Designing a minibinder against an Aquificota exonuclease

The target is an exonuclease from Aquificota, or possibly one domain of it.

Target sequence: MLTIFHNFASQIKLEEMARTALAYGTDLIVVSKATGMAAQAGIPTVSRLVFEKGGKLLVTHSLEEALEVLKPKEVFLITDLAEEELRREEVSPEAAFVFFGNYPVKKEEELGKLRFISPKGLSEVAQVCLLFERYKG

Starting binder sequence: DDFRRAFLVLRNEGSEGYIALQVEETSDGRYTVTQYDEDGNPLATEELDAEEFERFLRFVRRLLLQ

Predicted starting complex, target first:
Amino acid sequence: MLTIFHNFASQIKLEEMARTALAYGTDLIVVSKATGMAAQAGIPTVSRLVFEKGGKLLVTHSLEEALEVLKPKEVFLITDLAEEELRREEVSPEAAFVFFGNYPVKKEEELGKLRFISPKGLSEVAQVCLLFERYKG
Amino acid sequence: DDFRRAFLVLRNEGSEGYIALQVEETSDGRYTVTQYDEDGNPLATEELDAEEFERFLRFVRRLLLQ
């Protein structure tokens, strides 16, 4: 199960996303289109966390580049804009789950299937927790 | 000619090795790959054409997923 943290501008939020995924046993962190303090300070911190755990880090300018490198079989765009809830039966080890620091733009919506994780209104960090707790398997 | 793409690939497999790669696309549609040591010093730089870059991406994918 791949997680991609896309378009985050908050250092603290990006770091919490990475810490959470690492705590659930993820060995690859993927960050795309980080901006502001997420880029300037968040990525260096995430790099240190990954280094300390012996993991792997991919940082790209765009979501498209991350997907070009990783070539997941399925791409789920996790957003409260979605009409359809993520179903357990459509999740596989070769799927990628994209979490958005800002809502996806139309060009990005074409890159995968839009899904929400119930309930709507949760923070992105809570959505990552629920992904691993409800859908790992 | 304003194409600049960069991505950073870091891999640390505990005590066995450290691999840090930075990729940039040049304005002529070619790519440079720079390898760094643990202190951030450049160790090597290579230029790739499009075909070599596709092979490089397959290597990066194996590095990250295997």
């Amino acid at each position: 199960m791949l997680t991609i943290f896309h378009n985050f501008a908050s250092q603290i939020k990006l770091e919490e996303m990475a810490r959470t995924a690492l705590a659930y046993g993820t060995d690859l962190i993927v960050v795309s289109k980080a901006t502001g303090m997420a880029a300037q300070a968040g990525i260096p911190t995430v790099s240190r966390l990954v280094f300390e755990k012996g993991g792997k880090l991919l940082v790209t300018h765009s979501l498209e580049e991350a997907l070009e490198v990783l070539k997941p079989k399925e791409v789920f765009l996790i957003t409260d804009l979605a009409e359809e809830e993520l179903r357990r039966e459509e999740v596989s080890p070769e799927a990628a789950f994209v979490f958005f620091g800002n809502y996806p733009v139309k060009k990005e919506e074409e890159l995968g299937k839009l899904r929400f994780i119930s309930p709507k209104g949760l923070s992105e960090v809570a959505q990552v927790c629920l992904l691993f707790e409800r859908y790992k398997g | 000619d304003d194409f600049r793409r960069a991505f950073l690939v870091l891999r640390n497999e505990g005590s066995e090795g450290y691999i840090a790669l930075q990729v940039e696309e040049t304005s002529d549609g070619r790519y440079t790959v720079t390898q760094y040591d643990e202190d951030g010093n450049p160790l090597a730089t290579e230029e790739l054409d499009a075909e070599e870059f596709e092979r490089f991406l397959r290597f990066v994918r194996r590095l990250l997923l295997q």

All structures and binding outcomes here are computed predictions, not measurements.

Problem 1. Leu57, in the binder's helix, rests against target Glu68. What is the verdict on L57N?

Solution. Unfavourable, with far weaker predicted binding and no reliable bound arrangement. Polar asparagine probably cannot replace leucine's nonpolar packing. The starting design remains the current lead.

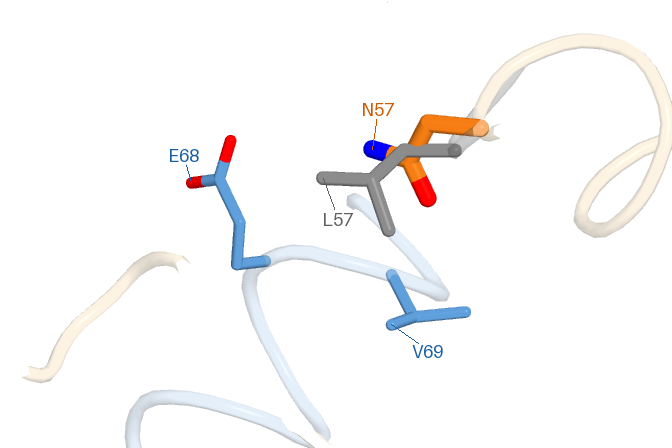
L57N beside target Glu68 and Val69, with the old side chain gray, the new one orange and target residues blue. Dashes in these pictures mark polar contacts in a single prediction; the description keeps to bonds found in a majority of the models.

Problem 2. Ala6, in the binder's first strand, touches target His61. Does binding go down after A6T?

Solution. No, it is predicted to stay about level, so the substitution is not kept. Thr6 forms a backbone hydrogen bond with target His61, and binder Arg5 gains a salt bridge to target Glu65. These additions bring no evident benefit.

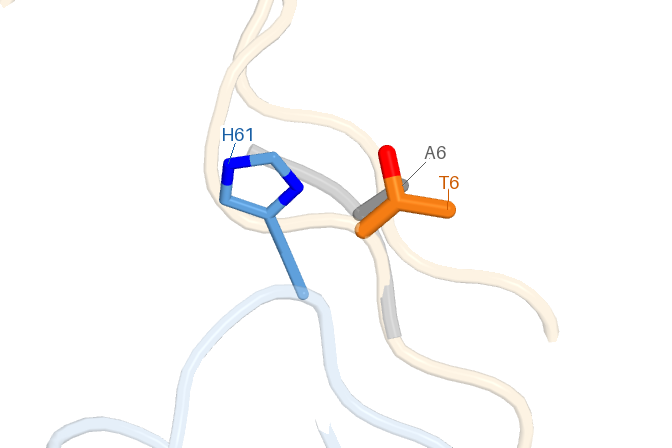
A6T beside target His61.

Problem 3. Arg11, at the end of the binder's first strand, lies against target Lys56. How does R11Q affect recognition?

Solution. Predicted recognition suffers, and Arg11 stays. Gln11 touches target Phe51 instead, while binder Leu8 and Leu10 lose their backbone hydrogen bonds to target Val59 and Leu57. Loosened pairing between the two strands is the likely cost.

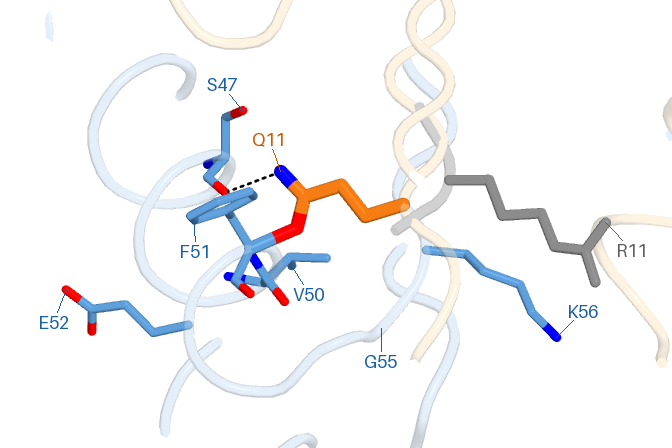
R11Q with target residues including Phe51, Gly55 and Lys56.

Problem 4. Leu65, in the binder's helix, contacts target Leu2. Is the binder improved by L65F?

Solution. It appears not; modelled binding worsens, and the candidate is dropped. Phe65 reaches target Leu70 as well as Leu2, but the backbone bond to target Val59 passes from binder Leu8 to Phe7. The larger ring may nudge the strand into an alignment that suits this sequence less well.

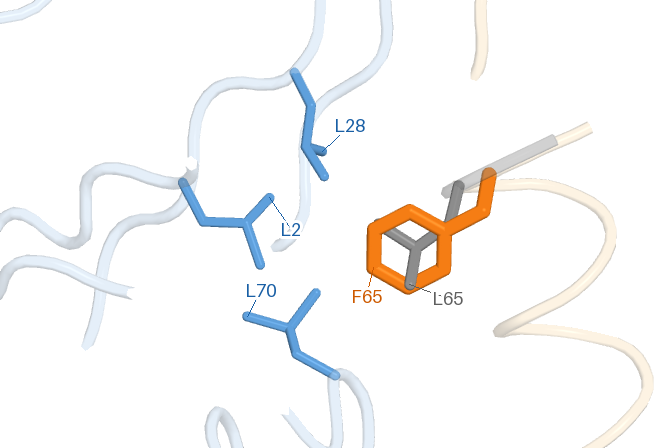
L65F among target Leu2, Leu28 and Leu70.

Problem 5. Arg5, in the binder's first strand, leans on target Glu65. Would R5L be a gain or a loss?

Solution. A large predicted loss, so the current lead stands. Leu5 settles on target Leu58, and the backbone bonds from binder Leu8 and Leu10 disappear. Replacing a positive side chain near a glutamate with a greasy one plausibly draws the strand toward a hydrophobic patch, disrupting its pairing.

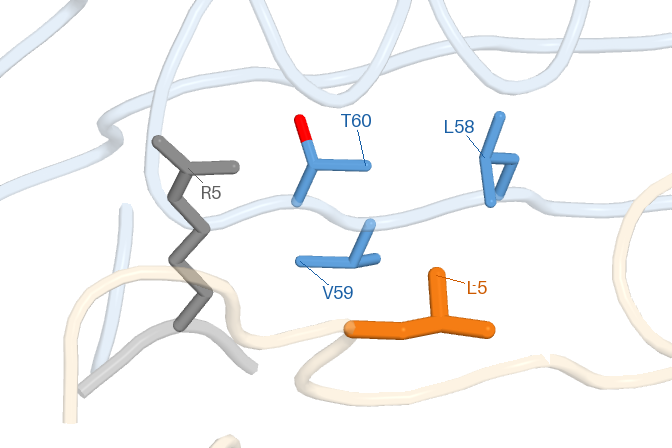
R5L near target Leu58, Val59 and Thr60, with the old binder laid onto the new pose.

Problem 6. Gly14 sits in a binder loop and has no lasting contact with the target. What is the verdict on G14Q?

Solution. Favourable: predicted binding improves, and this candidate becomes the current lead. Gln14 makes no lasting contact either, but binder Ala6 gains a hydrogen bond through its backbone to target Glu65, and binder Leu8 now packs against target Val59. The effect seems indirect, perhaps because replacing flexible glycine steadies the loop.

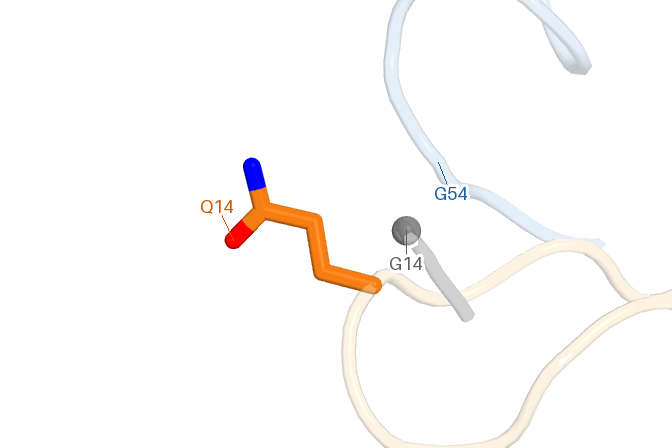
G14Q near target Gly54.

Problem 7. Val9, in the binder's first strand, only grazes target Leu57 and Leu58. Does binding go down after V9A?

Solution. Yes, it is predicted to fall sharply, and Val9 is retained. No dependable pose emerges. Such light contacts hardly explain the loss, though valine favours strand structure and may support the binder's fold in this alignment.

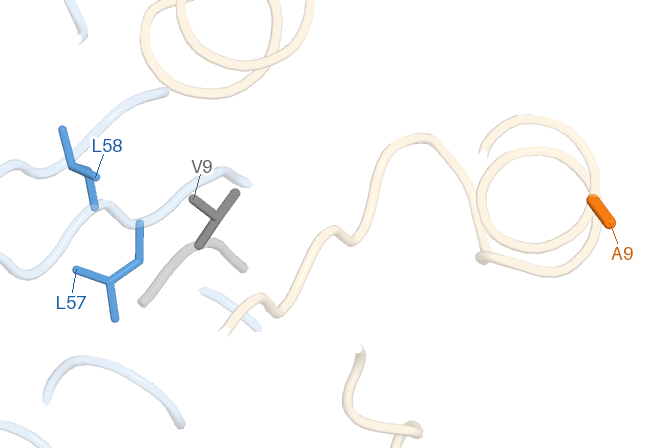
V9A near target Leu57 and Leu58, with the variant laid onto the earlier design's pose.

Problem 8. Binder Ala6 touches target His61, and its backbone hydrogen-bonds to target Glu65. What does A6M do to recognition?

Solution. Modelled recognition suffers greatly, so the current lead is unchanged. Met6 lies on target Thr60, and binder Arg5 and Phe7 pair with the backbone of target His61 and Val59. However, Arg5 loses its contact with target Glu65 and a salt bridge to Glu68, while Phe7 leaves target Leu58. The strand seems to slide into a position that its other side chains fit poorly.

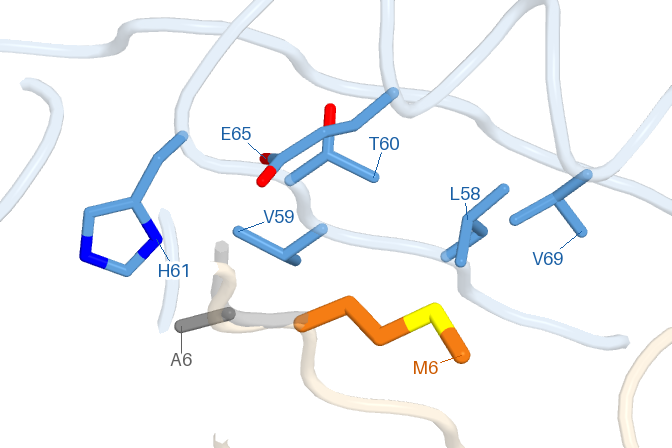
A6M with target residues including Leu58, Thr60, His61 and Glu65.

Problem 9. Leu64, in the binder's helix, nestles against target Leu28 and Leu58, with its backbone hydrogen-bonded to target Lys56. Is the binder improved by L64F?

Solution. It appears not; predicted binding is far worse, with no convincing pose, and Leu64 stays. Phenylalanine is also hydrophobic, so the likely trouble is fitting a rigid ring into a space suited to leucine.

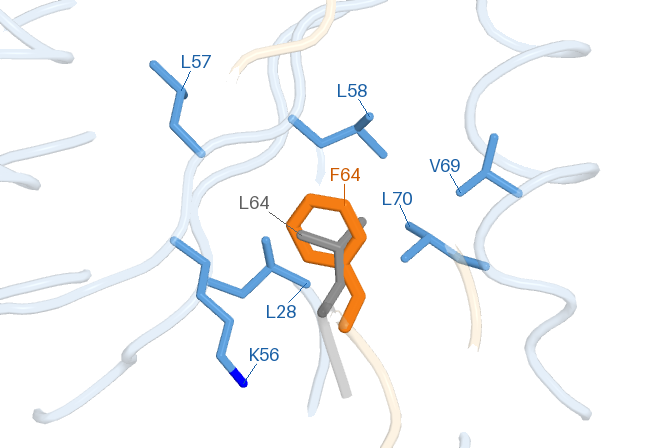
L64F with target residues including Leu28, Lys56 and Leu58.

Problem 10. Binder Leu8 pairs with target Val59, and Tyr18, in the binder's second strand, touches target Phe51. In the binder's helix, Glu54 sits near the similarly charged target Glu68, and Leu64 contacts target Leu28, Leu58 and Lys56. Would L8Y/Y18F/E54A/L64W be a gain or a loss?

Solution. A large predicted loss, with no trustworthy pose, and none of the substitutions is kept. Any relief of charge repulsion is apparently outweighed. Crowding by Trp64 would agree with the L64F result, but the four effects cannot be separated.

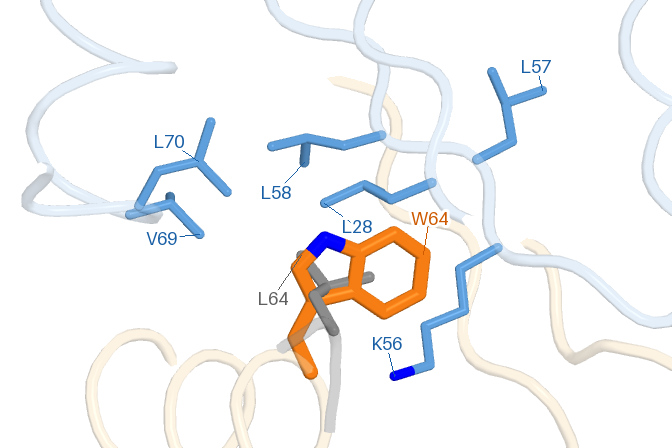
L64W with target residues including Leu28, Lys56 and Leu58.

Problem 11. Binder Arg11 still rests on target Lys56. What is the verdict on R11P?

Solution. Unfavourable, with weaker predicted binding, so the candidate is set aside. Pro11 touches target Gly55 and Lys56, but the binder shifts: its Phe3 meets target Glu65 and Val69, while its Arg5 loses Glu65 and Glu68. Proline restricts the backbone and lacks an amide hydrogen, which may unsettle the strand's present alignment.

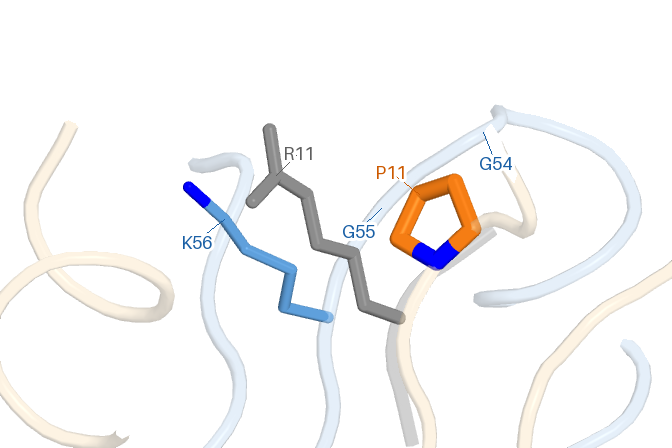
R11P beside target Gly54, Gly55 and Lys56.

Problem 12. Along the binder's first strand, Ala6 contacts target His61 and Glu65, Leu8 pairs with target Val59, Val9 brushes target Leu57 and Leu58, and Arg11 touches target Lys56. Does binding go down after A6M/L8I/V9A/R11P?

Solution. No, it is predicted to go up instead, and all four substitutions join G14Q in the current lead. Met6 packs against target Thr60 and Val69, while Ile8 only skims target Leu57 and Leu58. Ala9 touches target Phe51 and pairs with the backbone of target Leu57, and Pro11 rests on target Gly55. Binder Arg4 takes over target Glu65 and Glu68 from Arg5, which now bonds to the backbone of target His61.

The strand appears to have slipped by one residue. Because side chains alternate between a strand's faces, such a slip gives each new surroundings. That could explain why A6M, V9A and R11P, each harmful alone, work in this combination. L8I is never tested alone, and no single substitution can take the credit.

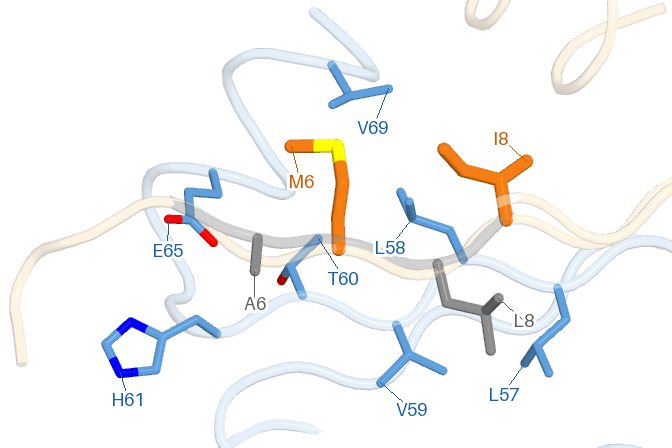
A6M and L8I with target residues including Leu57, Leu58, Thr60 and Val69.

Problem 13. Glu52, in the binder's helix, has no persistent target contact. How does E52A affect recognition?

Solution. Predicted recognition looks essentially the same, and Glu52 is retained. Ala52 also stays clear of the target, which probably explains the indifference.

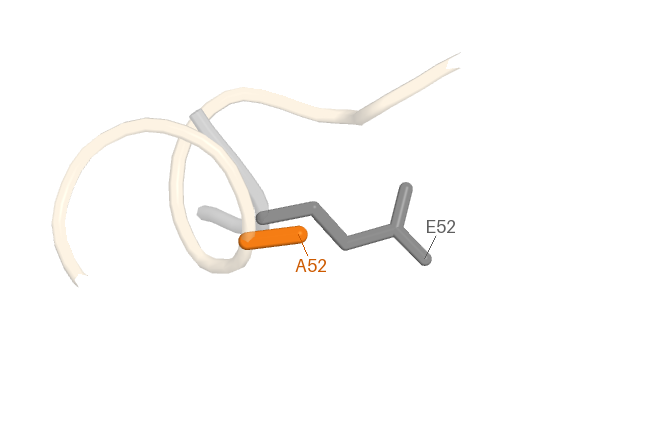
E52A, with no target residue close enough to be drawn.

Problem 14. Binder Ile8 lightly touches target Leu57 and Leu58. Binder Tyr18 lies against target Phe51, Gly54 and Gly55 and hydrogen-bonds to the backbone of Val50 and Gly55. Binder Leu57 contacts target Glu68, while binder Arg61 spans target Val69, Leu70 and Lys71, bonding to the Leu70 backbone. Is the binder improved by I8L/Y18S/L57T/R61A?

Solution. It appears not; computed binding worsens greatly, and the current lead stands. Leu8 has no steady contact, Ser18 keeps only target Phe51 and the Gly55 bond, Thr57 moves to target Val69, and Ala61 scarcely reaches that valine. The binder repositions, with its Ile19 pairing with target Gly55 and Leu57. Shortening three interface side chains probably removes too much packing, though their shares are unknown.

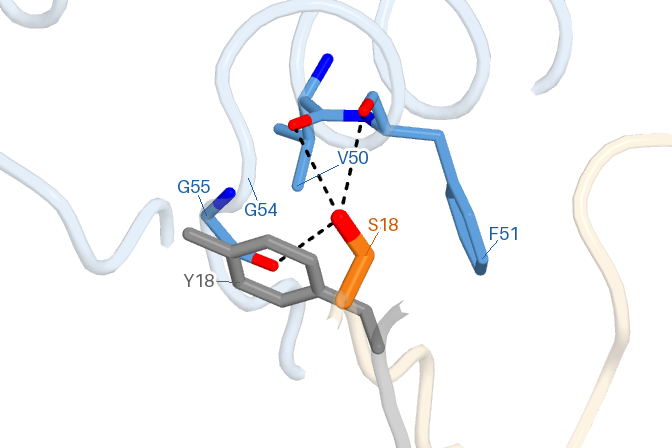
Y18S near target Val50, Phe51, Gly54 and Gly55, with the old binder laid onto the new pose.

Problem 15. Binder Leu64 still sits against target Leu28 and Leu58, with a backbone bond to target Lys56. Would L64A be a gain or a loss?

Solution. A large predicted loss, so leucine stays. Ala64 keeps target Leu28 and the Lys56 bond but no longer reaches Leu58. Together with L64F, this suggests a site that needs filling but tolerates little extra bulk.

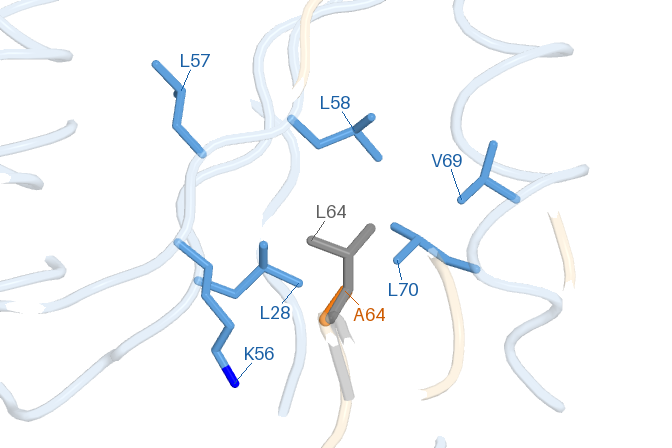
L64A with target residues including Leu28, Lys56 and Leu58.

Problem 16. Ala44, in the binder's fourth strand, makes no regular contact with the target. What is the verdict on A44D?

Solution. Neutral. Predicted binding is about unchanged, and the substitution is not carried forward. Asp44 finds no target partner either, so its charge is probably too distant to matter.

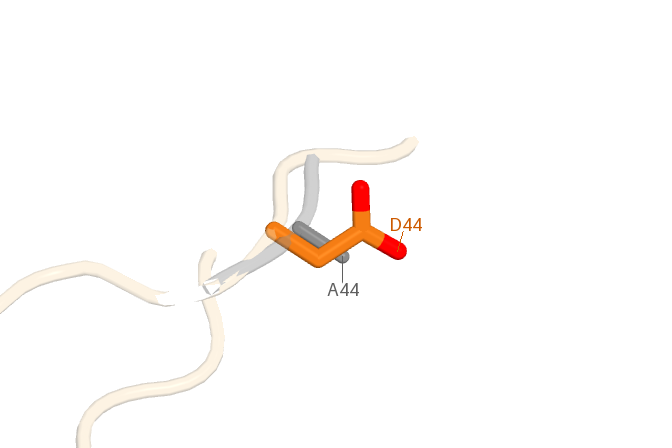
A44D, with no target residue near enough to be drawn.

Problem 17. Binder Met6 contacts target Thr60 and Val69, and binder Phe7 lies on target Leu57 and Val59, pairing with the latter. Binder Ala9 touches target Phe51 and pairs with target Leu57, while binder Arg61 covers target Val69 through Lys71. Does binding go down after M6F/F7Y/A9S/R61K?

Solution. Yes, predicted binding goes down, and the current lead is kept. Phe6 and Tyr7 preserve their predecessors' contacts. Ser9 keeps its backbone bond but loses target Phe51, and Lys61 loses target Val69 and moves its hydrogen bond from the backbone of Leu70 to that of Lys71. The lost nonpolar packing is a plausible cause, although no substitution is isolated.

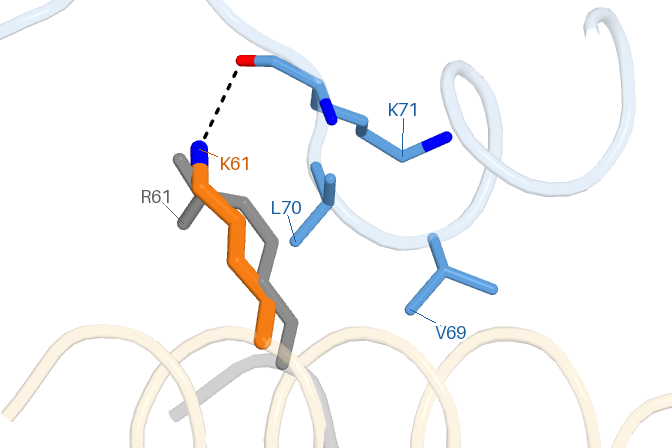
R61K beside target Val69, Leu70 and Lys71.

The best design overall is candidate 12, which carries A6M/L8I/V9A/R11P/G14Q. It is predicted to bind far better than the starting design, with a confidently modelled interface.

Final sequence: DDFRRMFIALPNEQSEGYIALQVEETSDGRYTVTQYDEDGNPLATEELDAEEFERFLRFVRRLLLQ

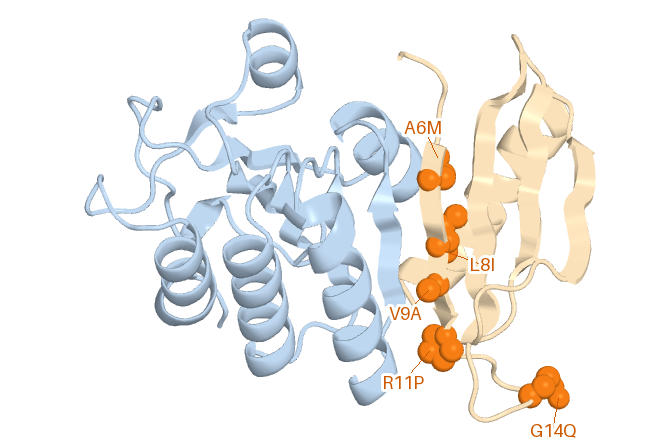
The final complex, with the target pale blue, the binder pale orange and the side chains that differ from the start as orange spheres.

For this target, the predictions favour a binder strand whose backbone pairs with target His61, Val59 and Leu57, here through binder Arg5, Phe7 and Ala9. In that alignment they favour a positive side chain at binder position 4 for target Glu65 and Glu68, hydrophobic ones at 6 and 7, alanine at 9 against target Phe51, and proline at 11. The strand substitutions seem to work as a set. Beyond the strand, glutamine is preferred to glycine at 14, and binder Tyr18 supplies both a ring for target Phe51 and hydrogen bonds to the nearby backbone.

On the binder's helix, the predictions favour leucine at 57, 64 and 65, and probably arginine's long reach at 61. They argue against asparagine at 57, aromatic rings at 64 or 65, trimming 64 to alanine, and lone strand substitutions that disturb the pairing or pull arginine away from the target's glutamates. The substitutions tried at binder positions 44 and 52, away from the interface, make little predicted difference.